Q: How can a small protein grip a surface where greasy side chains lie beside charged arginines? That is the problem at this site on a DsrE/DsrF-like family protein from Micrococcaceae.

The target is: MTWRLLLHLAGPGTEPFPDVATALQVARNAHERMSDTIVEVIVQGPSVSQLAADGKHAPDIAALHGIPGICITACANSLHAAGLAPDALVEGVAVVPAAIAHLAQRQHDGAAYVRL

The starting minibinder is: DEDRKRYYIYVYYDDNKPDAVGVLSAPYDADIEEIEDEYNADIIAVFEDEEKAELVADILREALAR

A: It has to cover the nonpolar patches while leaving the charges either water or a partner. All structures and binding effects discussed here are computed predictions, not measurements. Each candidate is made from, and compared with, the best design so far, called the incumbent.

Q: What do K52A and L60Q do together?

A: Both sit in the binder's second helix, where K52 touches target W3, and L60 meets target F17, V26 and V114. Predicted affinity falls sharply. No reliable binding pose emerges. A polar glutamine may suit that greasy patch poorly, but the edits cannot be separated.

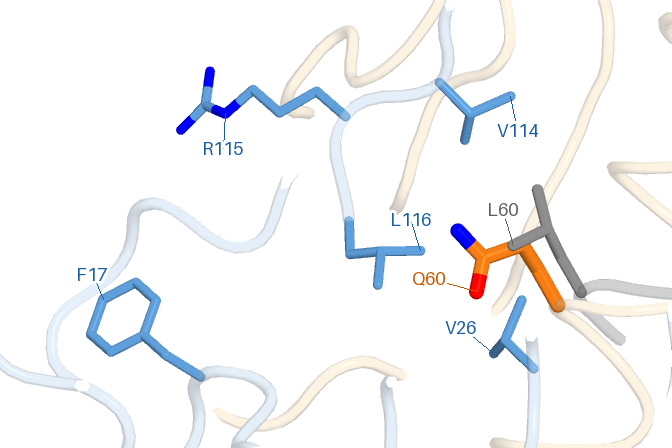
L60Q is shown with the old side chain gray, the new one orange, and target residues including F17, V26 and V114 blue. Only one of the repeated predictions is pictured each time, with dashes for its possible hydrogen bonds; only those that persist from model to model count as bonds in the text.

Q: What about K52R with L55I?

A: K52 lies against target W3, and L55, a turn along the helix, against target R33 and M34. The predicted effect is positive, making this the incumbent. R52 reaches both W3 and M34, while I55 keeps M34. Binder V56 also gains M34 and binder F47 gains target L5 and V114, although some contacts go, including binder D58's salt bridge to R33. Closer packing around the methionine may explain the pair's benefit.

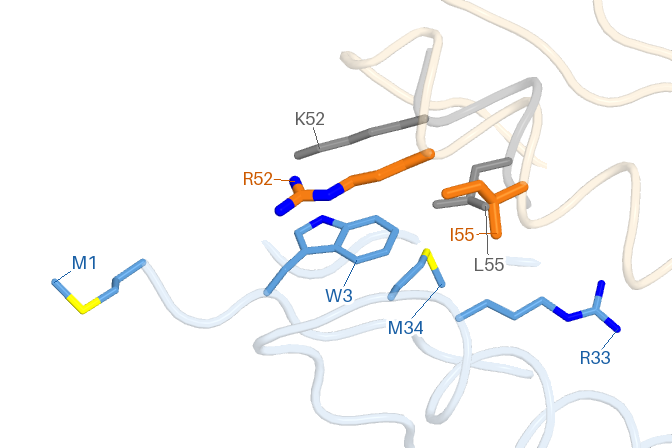
L55I and K52R appear with target W3, R33 and M34.

Q: And I55Y?

A: I55 rests on target M34. The edit is predicted to be severely damaging. The binder has no dependable placement, perhaps because an aromatic ring is too bulky here.

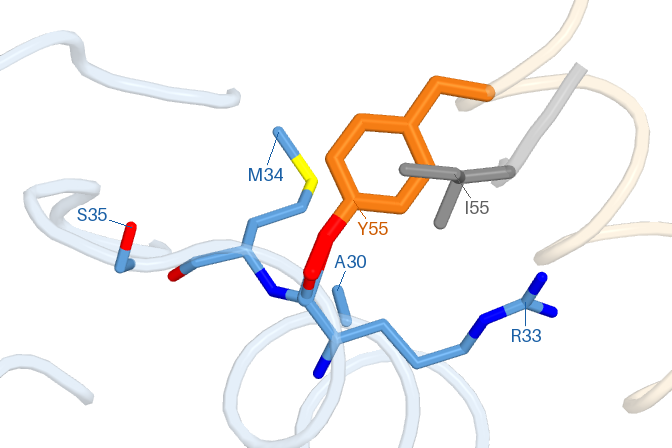
I55Y is drawn beside target A30, R33 and M34.

Q: How does Y13M fare?

A: Y13, in the first strand, only grazes target P16. Predicted affinity is essentially unchanged, so the incumbent stays. Methionine settles against P16 while binder L60 loses target V26, possibly an even trade.

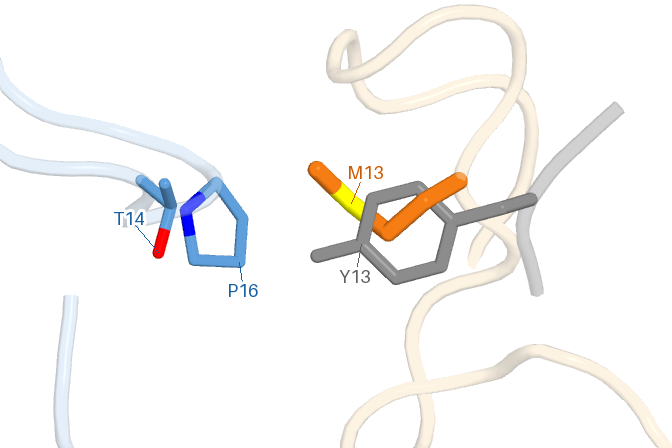
Y13M appears with target T14 and P16.

Q: What happens with R52F and I55A?

A: R52 touches target W3 and M34, and I55 shares M34. The modelled interface deteriorates greatly. F52 meets target M34 and A112, but A55 has no lasting partner. Binder F47 also loses W3, and binder D42 loses its salt bridge to target R115. Uncovering the tryptophan and shrinking residue 55 could both contribute.

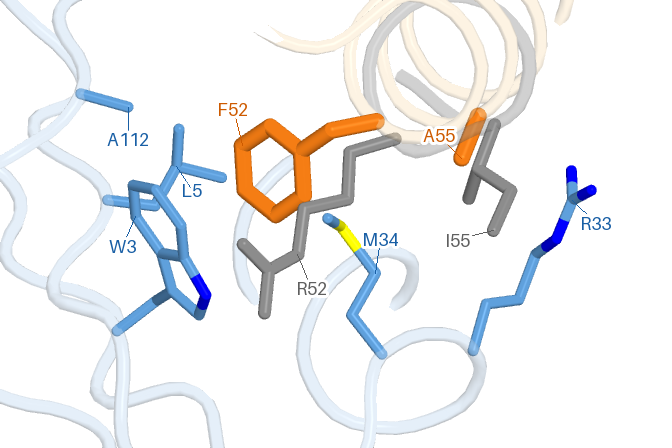
R52F and I55A are shown among target W3, M34 and A112.

Q: What does L64K do?

A: L64, near the end of the second helix, contacts target F17. The edit is predicted to be tolerated, without displacing the incumbent. Lysine finds no stable contact, suggesting that the leucine's contribution is small.

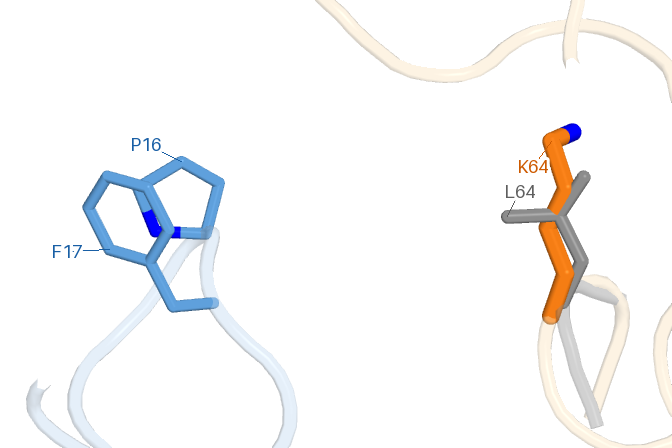
L64K is drawn with target P16 and F17.

Q: And I55P combined with L64R?

A: I55 sits against target M34, and L64 against target F17. This candidate is predicted to diminish binding. P55 still touches M34, R64 has no steady partner, and binder V11 and P18 lose target P16. Proline lacks the backbone NH that a helix uses for hydrogen bonding, and lysine is tolerated at 64, so I55P is the likelier cause.

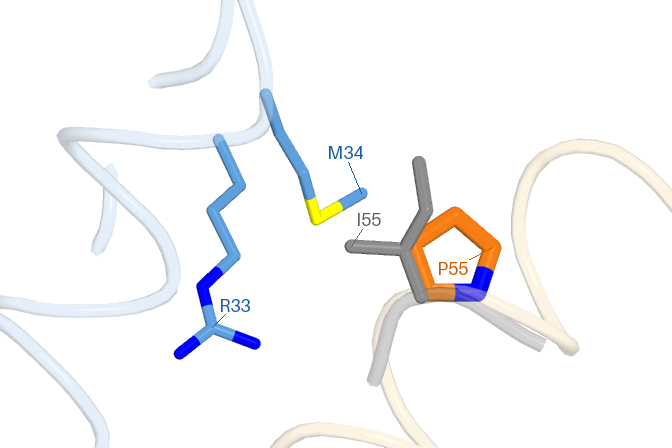
I55P appears beside target R33 and M34.

Q: What comes of E62W and A63M?

A: In the second helix, E62 forms a salt bridge with target R33, and A63 touches target F17. The predicted effect is negative. W62 lies on target Q25, M63 meets target T22 and V26, and binder D58 takes over the salt bridge. Contacts with target P16 and F17 are lost, so the added bulk may shift the binder away from that loop.

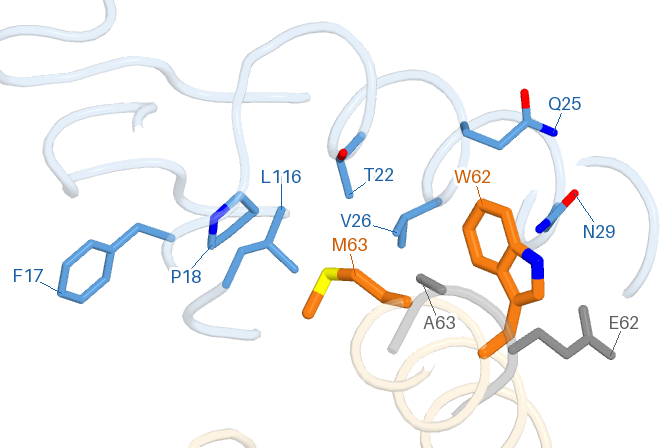
A63M and E62W are shown with target F17, T22, Q25 and V26.

Q: How about I44E with R52I?

A: I44, in the third strand, lies against target R115 and shares a backbone hydrogen bond with it, while R52 spans target W3 and M34. Predicted affinity falls. E44 keeps only the hydrogen bond, I52 keeps only W3, and binder D42 loses its salt bridge to R115. An acid near arginine sounds attractive, but position 44 may do more by covering the arginine's hydrocarbon stem. Either edit could be responsible.

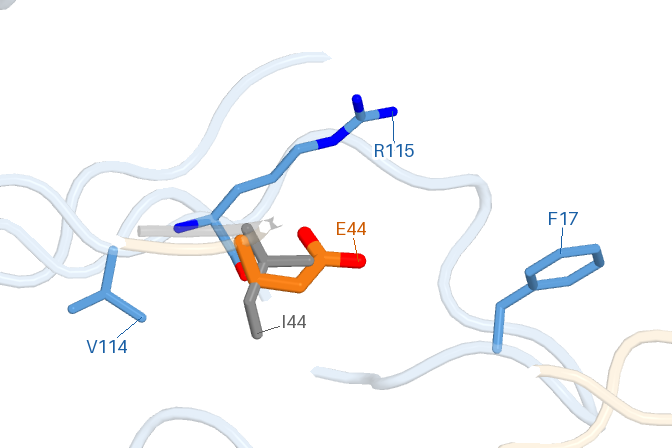
I44E is drawn near target F17, V114 and R115.

Q: What about L64Y?

A: L64 leans on target F17. The edit is predicted to boost binding, and this candidate becomes the incumbent. Tyrosine only brushes target P18, T22, R115 and L116. Binder N16 and K17 now meet target F17 and P16 respectively, replacing contacts from binder V11, P18 and L60. The benefit may come from this rearrangement, since the ring's own light contacts hardly explain it.

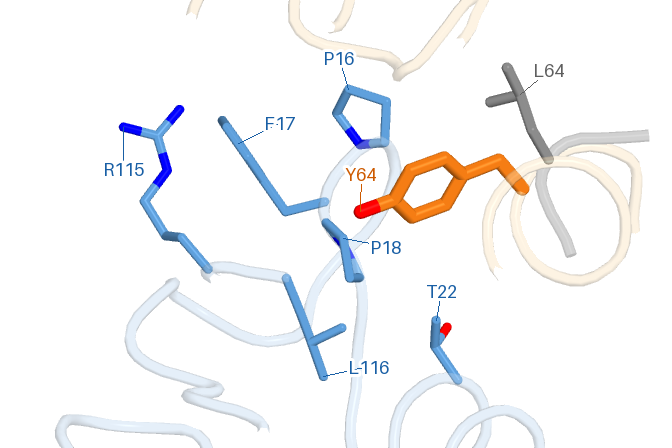
L64Y appears among target F17, P18, T22, R115 and L116.

Q: What does I44V do?

A: I44 holds target R115 through packing and a backbone hydrogen bond. The predicted effect is neutral, and the incumbent stands. Valine preserves both interactions, while binder D42 adds packing against R115 and binder L60 against target V114. A smaller branched, strand-favoring residue seems sufficient.

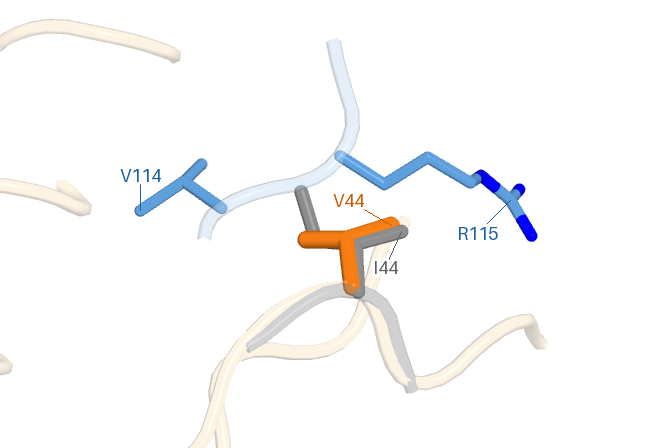
I44V is shown beside target V114 and R115.

Q: And R52V together with E62W?

A: R52 covers target W3 and M34, and E62 pairs with target R33. Predicted affinity holds about level, so neither edit is kept. V52 retains W3, and W62 skims target Q25 and N29. Binder D58 again picks up R33, which may compensate for the missing glutamate.

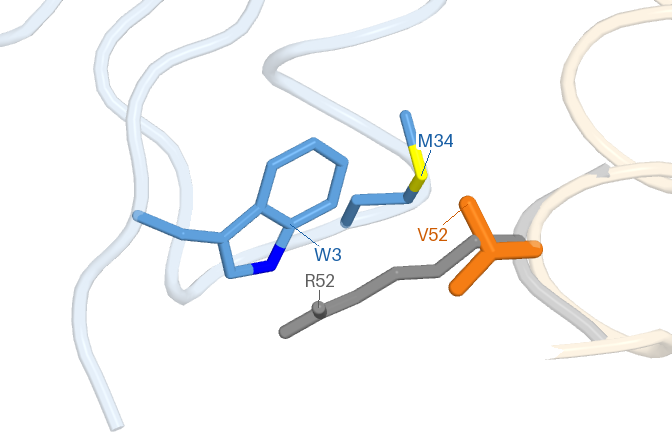
R52V appears with target W3 and M34.

Q: How do D15R and R66E fare?

A: Both are loop positions, with D15 just brushing target P16 and R66 target Q25. The two charge reversals are predicted to be tolerated, leaving the incumbent in place. The same faint contacts persist, probably because these side chains mostly face water.

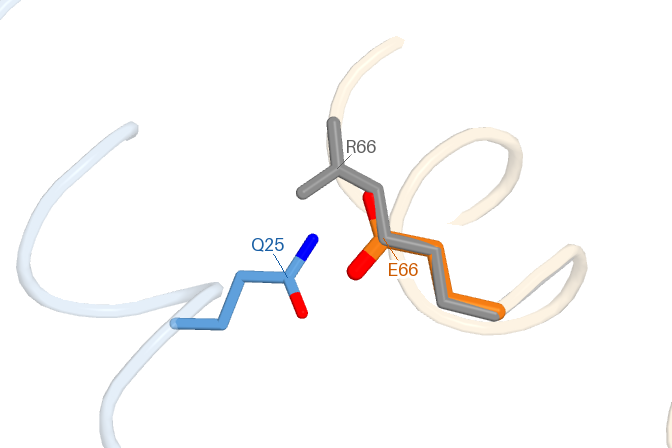
R66E is drawn with target Q25.

Q: What follows from L60M and Y64I?

A: L60 contacts target V26, and Y64 lightly meets target P18, T22, R115 and L116. The modelled interface deteriorates. M60 reaches target F17, V26 and L116, whereas I64 merely grazes target P16. Losing the tyrosine plausibly outweighs methionine's wider reach, though M60 could carry its own cost.

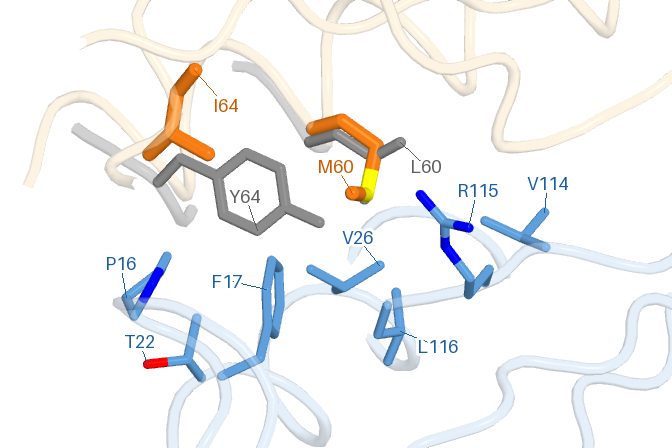
L60M and Y64I are shown among target P16, F17, V26 and L116.

Q: What about I44V with F47L?

A: In the third strand, I44 engages target R115, and F47 touches target W3, L5, A112 and V114. Predicted affinity rises, giving a new incumbent. V44 keeps its hold on R115, with the same neighboring gains as before, while L47 touches only W3. Because I44V alone is neutral, F47L appears to make the difference, at least alongside valine. Its reduced contacts do not explain why.

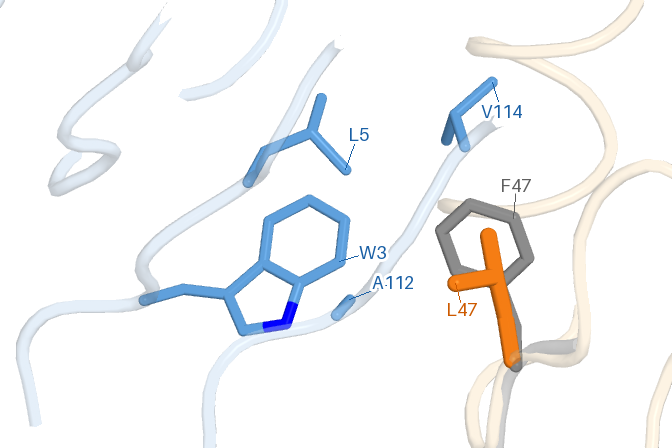
F47L appears with target W3, L5, A112 and V114.

Q: And R66K?

A: R66, at the binder's tip, has no persistent target contact. The modelled interface is about as good as before, and the incumbent remains. Lysine only skims target E15 and T22, as might be expected of a mobile chain end.

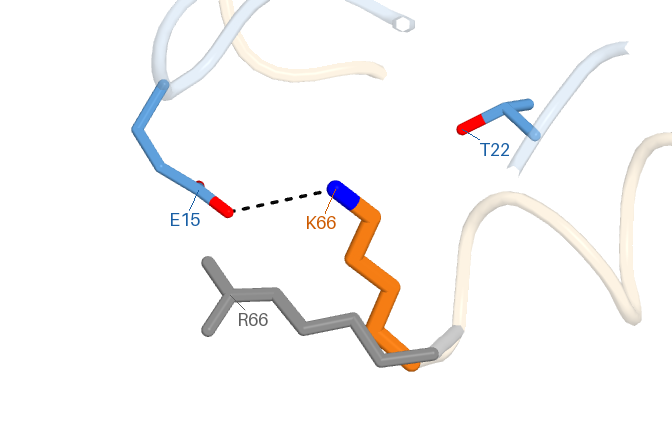
R66K is drawn near target E15 and T22.

Q: Which design is best overall?

A: The one carrying I44V, F47L, K52R, L55I and L64Y. Its predicted binding is far better than the starting design's, and its interface is modelled with confidence.

Its sequence is: DEDRKRYYIYVYYDDNKPDAVGVLSAPYDADIEEIEDEYNADIVAVLEDEERAEIVADILREAYAR

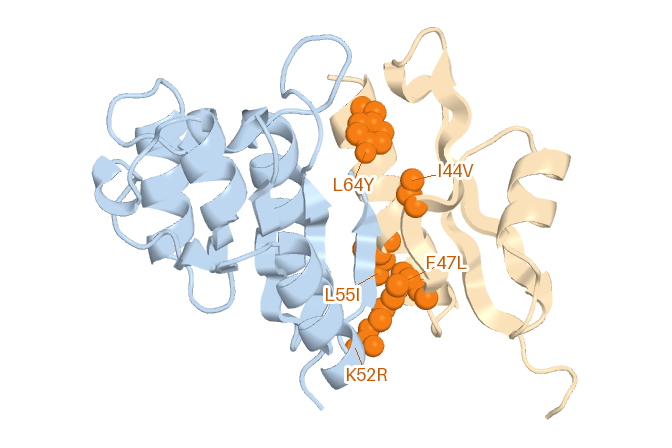
The whole final complex shows the target in pale blue, the binder in pale orange, and side chains that differ from the start as orange spheres.

Q: So what does this target want from a binder?

A: The predictions favor a strand and a helix presenting moderately sized nonpolar side chains. On the binder's strand, valine or isoleucine at 44 lies against target R115 and bonds to its backbone, with D42 supplying the countercharge. Binder A45 meets target V114, and leucine at 47 suits target W3.

On the helix, binder R52, I55 and V56 surround target M34, while binder I59 and L60 cover the surface around target V26. An acid, binder E62 or apparently D58 in its absence, pairs with target R33. Tyrosine is favored at 64, where it ends up against target T22.

The clearest thing to avoid is tyrosine at 55. Alanine or proline there, glutamine at 60, glutamate at 44 and methionine at 63 are also suspect, though each appears only in a paired edit. Charge at binder positions 15 and 66 seems to matter little, and a side chain that touches more of the target does not necessarily raise predicted affinity.